Tuning a nanobody against a cyanobacterial putative restriction endonuclease

The target is a putative restriction endonuclease domain-containing protein from Cyanophyceae.

Target sequence: MIIGNQTMTTTQVQKLTFDNFLEQCPETGIYEFVKGEIVEVRATRNHDDVANLLLFCFNDEIRRLNLNLVVTNTAVIKTVTKDGLEQGRNPDVSVIDRTIWRSNRSDYNALEVPIQLAVEVTSTNWEDDYVDKLEEYQRLGISEYWIVDYLAIASRAYLGNPKIPTIFVYCLDEKSQYQKTQFRGTDRIISPTFSELSLTAEQVLNA

Starting nanobody, numbered sequentially along the chain: EVQLVESGGGLVQAGGSLRLSCVASGIGFGMVTTAWYRQPPGNERDWVATITAGSTFYADSVKGRFTVSRDNAKNTLYLQMNSLEPEDTATYYCWDFLRLIWGQGTLVTVSS

Co-folded model of the target and the binder:
């Protein structure tokens, strides 16, 4: 069911391209490009506390081990749906090869090549993280994808019974398919990108 | 234990071409997301090109001159380098994003 435009009788509306999105994106705020439209992303302080904890923890690890990575929360990643629609996603935390980050000619912080690790922290729009973004990131070839469901907000189909806060880590296998692991409570989070990471699920989930 | 072995480097005059290979050996997977990097003498490593299951990506400095490809039956990644310039002189490495491993590299020298 299409909401908001149900009275519209025309069959064609001019949609923006990804380049149009980059040119037209407002200078303040955080935006994504979804199905030809610019969509503002808003987060609560609790959401930001969780995302920022991971950003700082990843950056500490990068510096401690002198890894050739950068971490940011403002990168726009170009993805493509199974139907060929170009999307602009802004993961809550992005871990990117430092050489790739510095080599692109774009001044817009937009990336078309897969990044090393993406994190989505759930919000009321949690289904996007588990379904659409997961499919898009897998298709692009992002090696590692985290869904941090600190609210236990997803349905029981994803969280089980009872629903409790969970971190899901998806890693690409040799067939370009995500393989899921999950971490809860005092579990130490296992990240191939950050193999020495000393961080438990509850440290992130209770940030 | 997977190993990546690059080959095909050598000396070539500016304007020439070379084709590099990176062969994966060990436990029998095909390559999924892999990349070519290069390290010019005395400089930091640069990204060159990435290939995924469905797409290829290139650094601006090599677009239109270099082509990354692979042959899954041979577990081999290729880099076709055309219109070579002296600035392309570097040791070229392949990188496997899944297994987080580097090859040992192959040297390409482009003379003017």
């Amino acid at each position: 069911m299409i909401i908001g435009n149900q009275t519209m009788t025309t069959t064609q509306v001019q949609k923006l391209t990804f380049d149009n999105f980059l040119e037209q994106c407002p200078e303040t705020g955080i935006y994504e490009f979804v199905k030809g439209e610019i969509v503002e992303v808003r987060a609560t302080r609790n959401h930001d506390d969780v995302a920022n904890l991971l950003l700082f923890c990843f950056n500490d690890e990068i510096r401690r081990l002198n890894l050739n990575l950068v971490v940011t929360n403002t990168a726009v990643i170009k993805t493509v749906t199974k139907d060929g629609l170009e999307q602009g996603r802004n993961p809550d935390v992005s871990v990117i090869d430092r050489t790739i980050w510095r080599s692109n000619r774009s001044d817009y912080n937009a990336l078309e090549v897969p990044i090393q690790l993406a994190v989505e922290v759930t919000s009321t729009n949690w289904e996007d993280d588990y379904v659409d973004k997961l499919e898009e990131y897998q298709r692009l070839g992002i090696s590692e994808y985290w869904i941090v469901d600190y609210l236990a907000i997803a349905s029981r189909a994803y969280l089980g019974n009872p629903k409790i806060p969970t971190i899901f880590v998806y890693c690409l296998d040799e067939k370009s398919q995500y393989q899921k692991t999950q971490f809860r409570g005092t579990d130490r989070i296992i990240s191939p990108t950050f193999s020495e990471l000393s961080l438990t699920a509850e440290q992130v989930l209770n940030a | 234990e997977v190993q990546l072995v690059e080959s095909g480097g050598g000396l070539v005059q500016a304007g020439g071409s070379l084709r590099l290979s990176c062969v994966a050996s060990g436990i029998g997977f095909g390559m999924v997301t892999t990349a070519w990097y290069r390290q010019p003498p005395g400089n930091e490593r640069d990204w060159v090109a990435t290939i995924t299951a469905g797409s290829t990506f290139y650094a601006d400095s090599v677009k239109g001159r270099f082509t990354v490809s692979r042959d899954n039956a041979k577990n081999t990644l290729y880099l076709q380098m055309n219109s070579l310039e002296p600035e392309d002189t570097a040791t070229y490495y392949c990188w496997d994003f899944l297994r987080l491993i580097w090859g040992q590299g192959t040297l390409v020298t482009v003379s003017s």

All structures and effects described here are computed predictions, and real binding may differ.

1. Does the Phe29Leu, Gly30Asn, Leu100Tyr variant retain less affinity than its parent, the starting nanobody? In CDR1, Phe29 has no consistent contact and Gly30 grazes target Glu174; in CDR3, Leu100 rests on target Thr193. Result: Yes, it is predicted to retain less. The variant cannot be placed reliably, and no single mutation can be blamed. The parent stays.

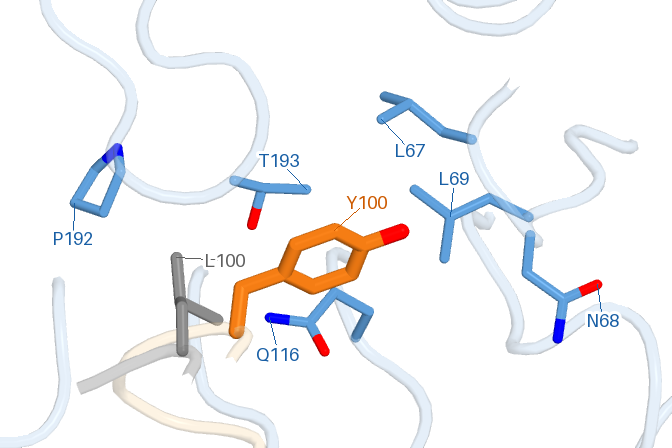
Leu100Tyr, with the old side chain in gray, the new one in orange, and target residues including Gln116, Pro192 and Thr193 in blue. Here and below, any dashes link polar atoms that lie close in one sampled model; a bond that most other predictions lack is treated as absent in the text.

2. Would Phe57Gly hurt how the nanobody sticks? This CDR2 ring lies against target Glu112, Val113 and Pro114. Result: Yes, it is predicted to hurt. Glycine only brushes Val113, and the nanobody shifts, picking up contacts with target Ser103 and Asn104. These apparently cannot replace the ring's broad nonpolar surface.

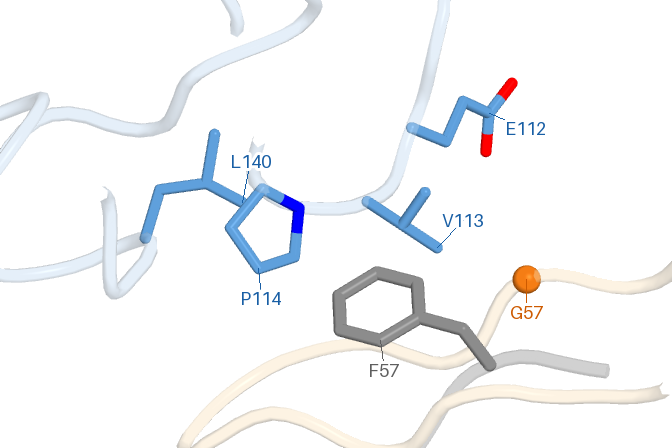
Phe57Gly beside target Glu112, Val113, Pro114 and Leu140.

3. Does Thr52Arg improve recognition? Thr52, in CDR2, sits against target Pro114. Result: No, predicted recognition worsens sharply. No dependable binding pose emerges, perhaps because a long, charged side chain fits poorly where a compact one meets the proline ring.

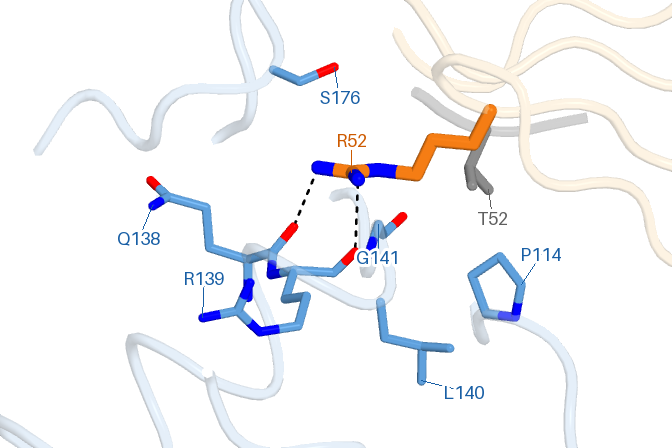
Thr52Arg near target Pro114, Arg139, Leu140 and Gly141.

4. Up, down or flat: binding after Phe97Val and Leu100Pro? These CDR3 residues contact target Gln116 and Thr193, respectively. Result: Far down, the model predicts. The pose becomes too uncertain to read. Both side chains shrink and proline may distort the loop, but the two effects cannot be separated.

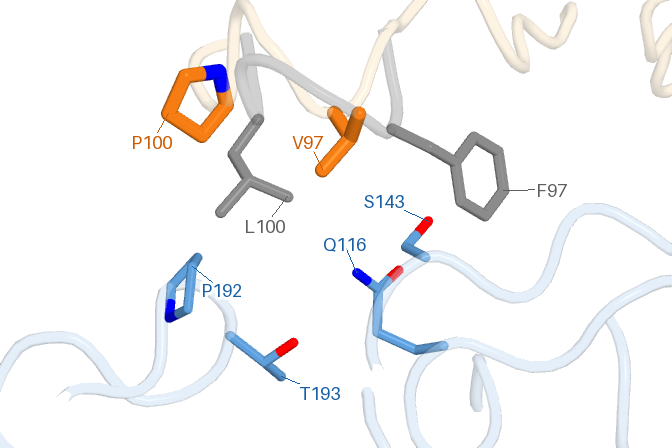
Phe97Val and Leu100Pro laid onto the parent's pose, with target Gln116, Ser143, Pro192 and Thr193.

5. Would Phe57Ile be preferred over the parent, whose ring covers target Glu112, Val113 and Pro114? Result: No, the parent is expected to bind far better. The variant finds no convincing placement. Hydrophobicity alone seems insufficient here, since branched isoleucine cannot reproduce a flat ring.

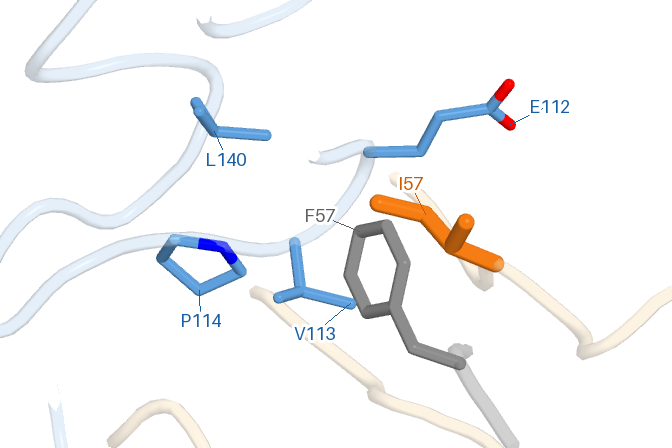
Phe57Ile with target Glu112, Val113, Pro114 and Leu140.

6. Does the Leu98Asn variant retain less affinity? Leu98, in CDR3, only skims target Leu172 and Glu174. Result: No, predicted affinity is about the same, and the parent stays. Asparagine hydrogen bonds to target Ser143 and the backbone of Leu172. Those bonds may just repay the cost of pulling polar groups out of water.

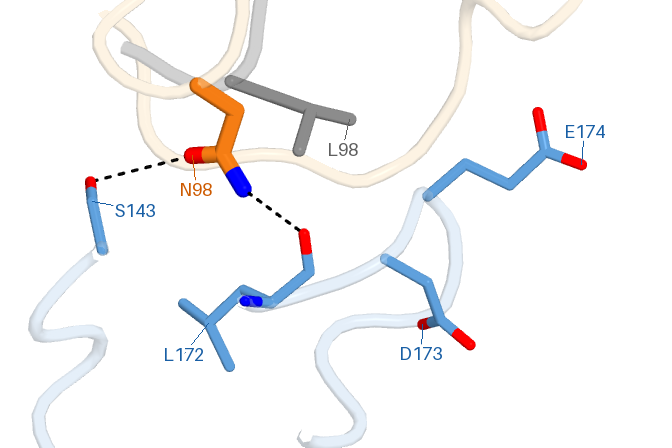
Leu98Asn among target Ser143, Leu172, Asp173 and Glu174.

7. Would Leu100Phe hurt the nanobody's grip? The leucine leans on target Thr193. Result: No, it is predicted to help a great deal. Phenylalanine keeps that contact and adds target Pro192, probably because its broad ring covers more nonpolar surface. This variant becomes the parent.

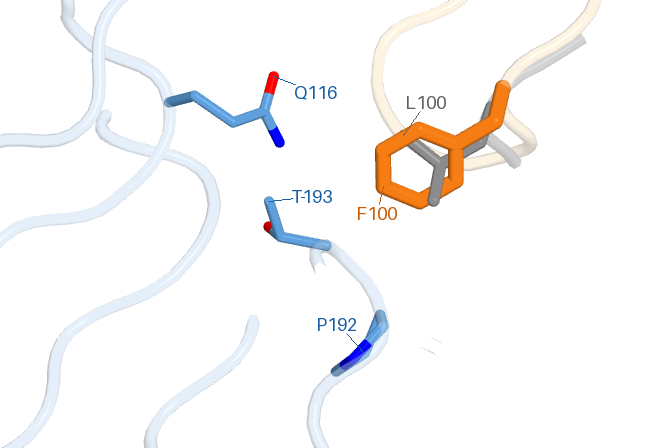
Leu100Phe beside target Gln116, Pro192 and Thr193.

8. Do Leu98Arg and Phe100Met improve recognition? In this parent, Leu98 meets target Glu174, and Phe100 covers target Pro192 and Thr193. Result: No, modelled recognition worsens. Arg98 touches target Asp173 and forms a salt bridge with Glu174, while Met100 trades Pro192 for target Gln116. The nanobody's Met31 also loses its backbone hydrogen bond to Glu174, so the losses may outweigh the new charge pair.

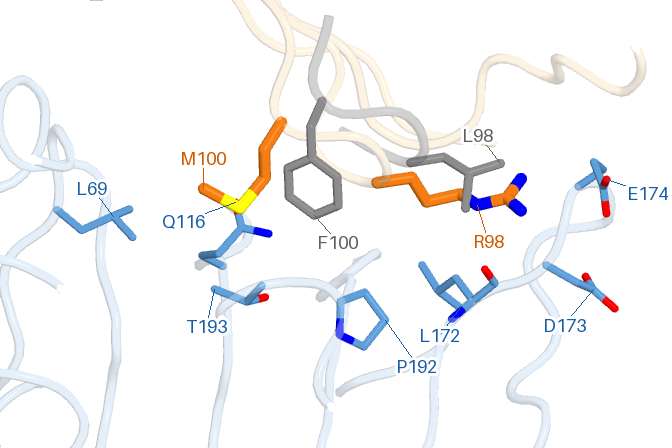
Leu98Arg and Phe100Met with target Gln116, Asp173, Glu174, Pro192 and Thr193.

9. Up, down or flat: binding after Phe97Gln and Leu98Arg? Phe97 now barely reaches target Gln116 and Ser143, while Leu98 rests on target Glu174. Result: Down, by prediction. Gln97 contacts both neighbors and hydrogen bonds to Ser143, and Arg98 bonds to the backbone of target Leu172. Both Arg98 variants lose the contact between nanobody Tyr37 and target Thr99, making arginine a suspect, though neither isolates it.

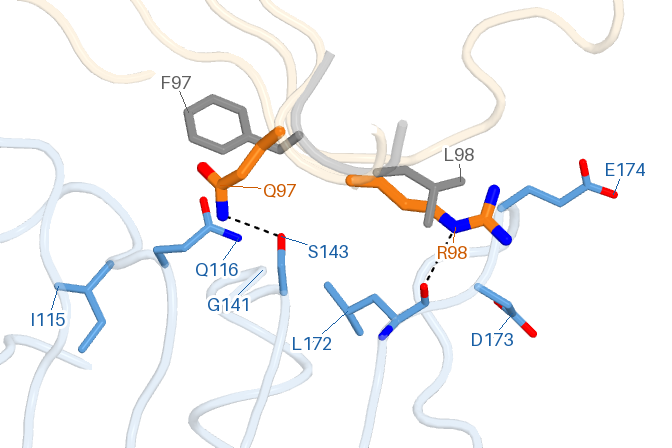
Phe97Gln and Leu98Arg near target Gln116, Ser143, Leu172 and Asp173.

10. Would a Met31Leu, Thr33Val, Phe97Gln variant be preferred over the parent? Met31 touches target Lys175 and hydrogen bonds through its backbone to Glu174 and Ser176. Thr33 grazes target Gly141, and Phe97 grazes target Gln116 and Ser143. Result: Yes, it is predicted to bind better and becomes the parent. Leu31 lets go, but Val33 settles on Gly141, Gln97 hydrogen bonds to Ser143, and nanobody Leu98 moves onto target Ser143 and Leu172. A closer fit there may explain the gain, which belongs to the three mutations together.

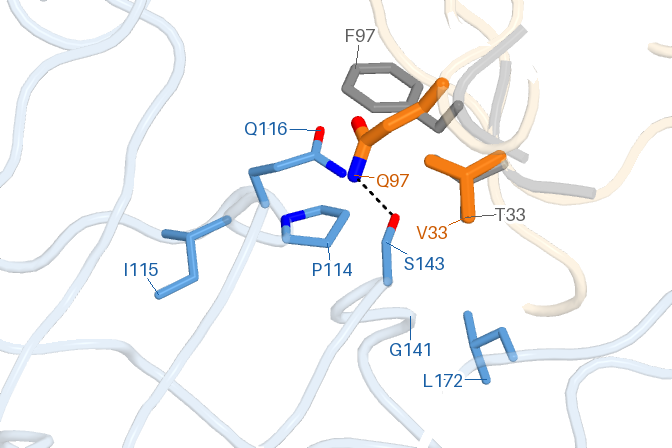
Phe97Gln and Thr33Val with target Gln116, Gly141, Ser143 and Leu172.

11. Does a Val32Tyr, Ala53Leu, Phe57Tyr variant retain less affinity? Val32 contacts target Glu174 and Ser176, Ala53 brushes Ser176, and Phe57 now spans target Glu112, Val113, Pro114 and Leu140. Result: Yes, it is expected to retain far less. No reliable pose remains. All three side chains grow, so crowding is plausible.

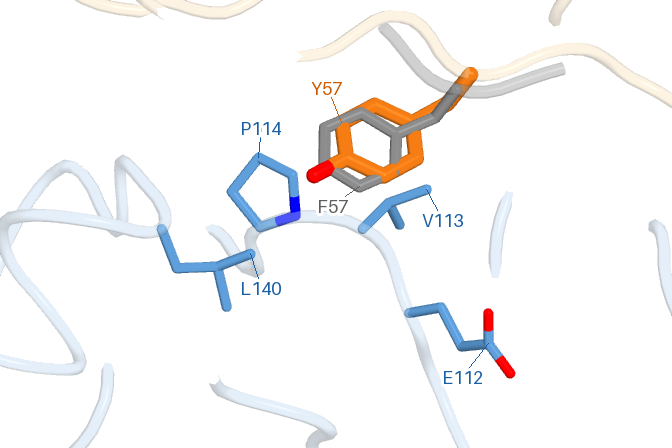
Phe57Tyr beside target Glu112, Val113, Pro114 and Leu140.

12. Would Phe29Ala hurt binding? In this parent, Phe29 lies against target Glu174. Result: No, the model suggests no real effect, and the parent stays. Alanine makes no lasting contact, and nanobody Leu98 leaves target Ser143. Neither lost contact seems to matter much.

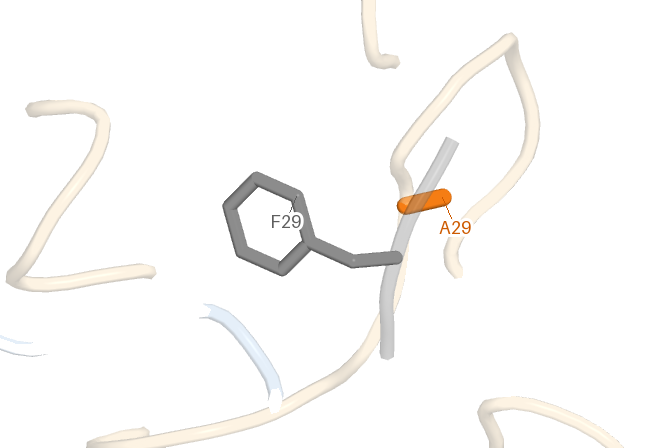
Phe29Ala with the parent laid onto the new pose and no target residue close enough to draw.

13. Do Phe57Tyr and Phe100Ser improve recognition? Phe57 covers target Glu112 to Pro114 and Leu140; Phe100 covers target Gln116, Pro192 and Thr193. Result: No, predicted recognition is much worse. Tyr57 only skims its four neighbors, and Ser100 scarcely reaches Gln116. Packing loosens at two separate patches, and either could account for the drop.

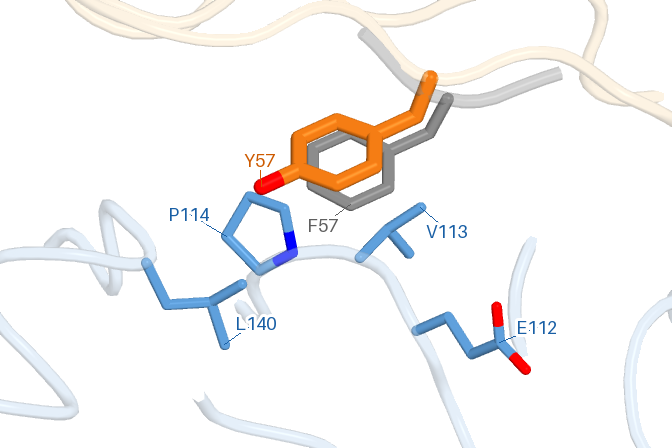
Phe57Tyr with target Glu112, Val113, Pro114 and Leu140.

14. Up, down or flat: binding after Gln97Ser? The glutamine hydrogen bonds to target Ser143. Result: Down, as computed. Serine keeps that bond and adds bonds to target Gln116, so its own contacts do not explain the decline. Packing lost elsewhere might: nanobody Tyr37 and Leu98 part from target Thr99 and Ser143, respectively.

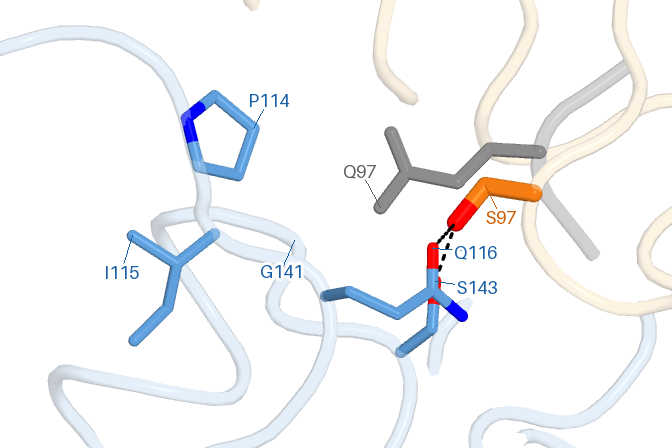
Gln97Ser near target Ile115, Gln116 and Ser143.

15. Would Phe29Tyr with Phe57Leu be preferred over the parent? Phe29 meets target Glu174, and Phe57 covers target Glu112 to Pro114 and Leu140. Result: No, the parent is predicted to bind far better. Tyr29 has no stable contact, Leu57 only grazes Glu112 and Leu140, and framework Tyr37 loses its hydrogen bond to target Asp97. Since position 29 tolerates alanine, losing the ring at 57 is the likelier cause.

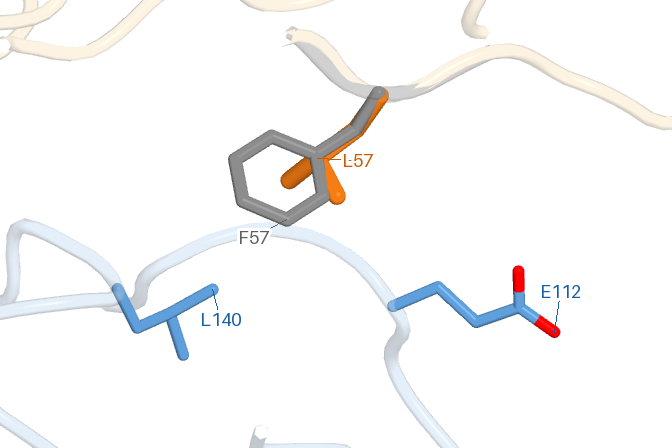
Phe57Leu with the parent laid onto the new pose, beside target Glu112 and Leu140.

16. Does the nanobody retain less affinity with Phe100Ser alone? The ring lies across target Gln116, Pro192 and Thr193. Result: Yes, predicted affinity falls steeply. Serine holds none of these contacts, suggesting that this patch needs a sizable nonpolar side chain. This mutation could explain much of trial 13.

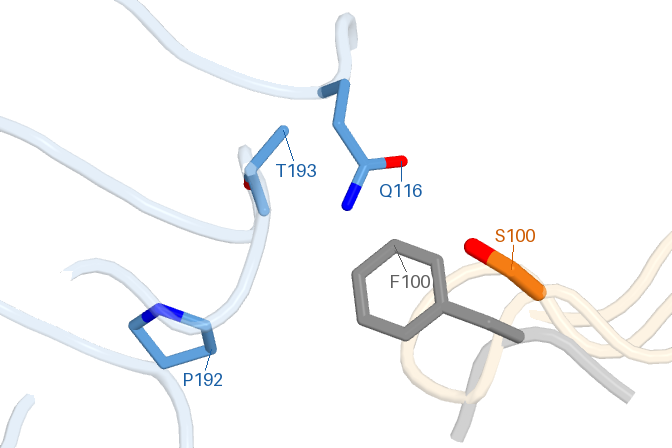
Phe100Ser with target Gln116, Pro192 and Thr193.

17. Would Gly28Ser, Thr52Ile and Phe57Tyr hurt binding? Gly28 brushes target Glu174, Thr52 rests on target Pro114, and Phe57 spans target Glu112 to Pro114 and Leu140. Result: Yes, they are predicted to hurt badly. Ser28 has no steady partner, Ile52 trades Pro114 for target Gly141, and Tyr57 loses Leu140. Tyrosine's hydroxyl may suit this largely nonpolar patch poorly, although all three Tyr57 variants carry other mutations.

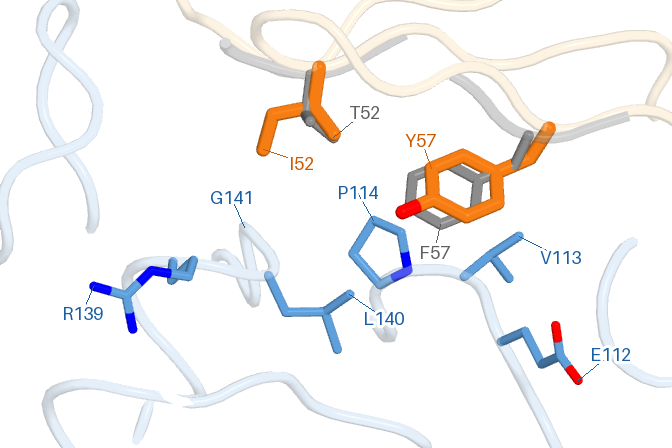
Phe57Tyr and Thr52Ile near target Val113, Pro114, Leu140 and Gly141.

18. Do Gly30Phe and Phe100Met improve recognition? Gly30 has no consistent contact, while Phe100 covers target Gln116, Pro192 and Thr193. Result: Yes, predicted recognition improves, and both mutations are kept. Phe30 lies against target Glu174, Met100 retains Gln116 and Thr193, and nanobody Gln97 adds hydrogen bonds to target Ile115 and Gln116. Nanobody Val32 also reaches target Leu172. These gains plausibly outweigh losing Pro192, but neither mutation can be credited alone.

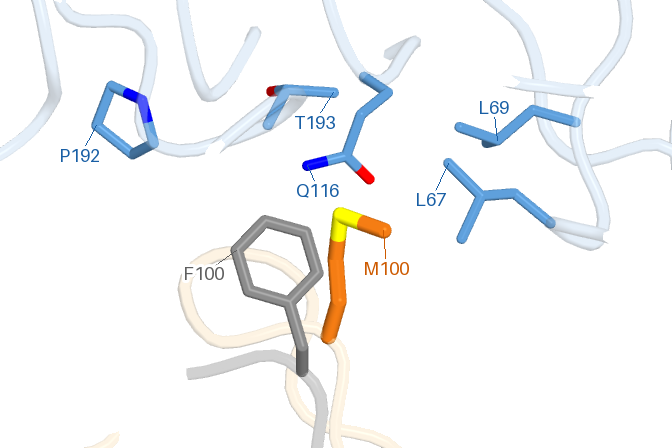
Phe100Met among target Leu67, Leu69, Gln116, Pro192 and Thr193.

The best design overall comes from trial 18. It carries Gly30Phe, Met31Leu, Thr33Val, Phe97Gln and Leu100Met, has a confidently modelled interface, and is predicted to bind far better than the starting nanobody.

Final sequence: EVQLVESGGGLVQAGGSLRLSCVASGIGFFLVVTAWYRQPPGNERDWVATITAGSTFYADSVKGRFTVSRDNAKNTLYLQMNSLEPEDTATYYCWDQLRMIWGQGTLVTVSS

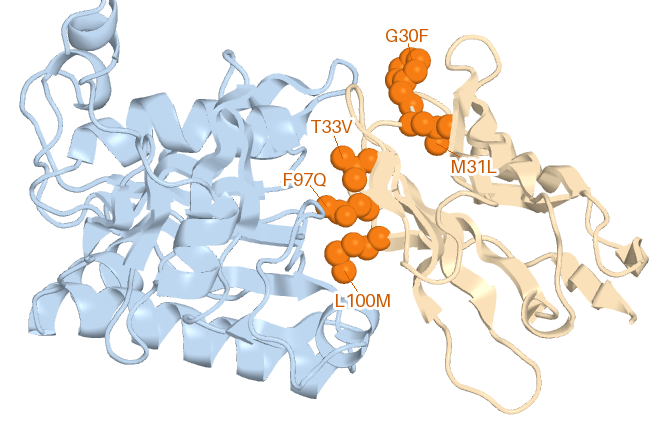
The final complex, with the target in pale blue, the nanobody in pale orange, and side chains that differ from the start as orange spheres.

So what does this target want? The predictions favor two hydrophobic anchors on the nanobody. One is phenylalanine at 57, lying across target Glu112, Val113, Pro114 and Leu140, with compact Thr52 alongside. The other is a large nonpolar side chain at 100, against target Gln116 and Thr193: phenylalanine, or methionine in the company of Phe30.

Between the anchors, they favor glutamine at 97, hydrogen bonding to target Ser143 and the backbone of Ile115, together with valine at 33 on target Gly141. Nanobody Phe30, Val32 and Leu98 cover the target's stretch from Leu172 to Ser176. Framework Tyr37 and Trp47 meet target Asp97, Thr99 and Ile100, though no trial mutates them.

The predictions argue against replacing Phe57, putting serine at 97 or 100, and placing arginine at 52 or, less certainly, at 98. Extra hydrogen bonds or a salt bridge do not guarantee better predicted binding, especially when existing packing is lost.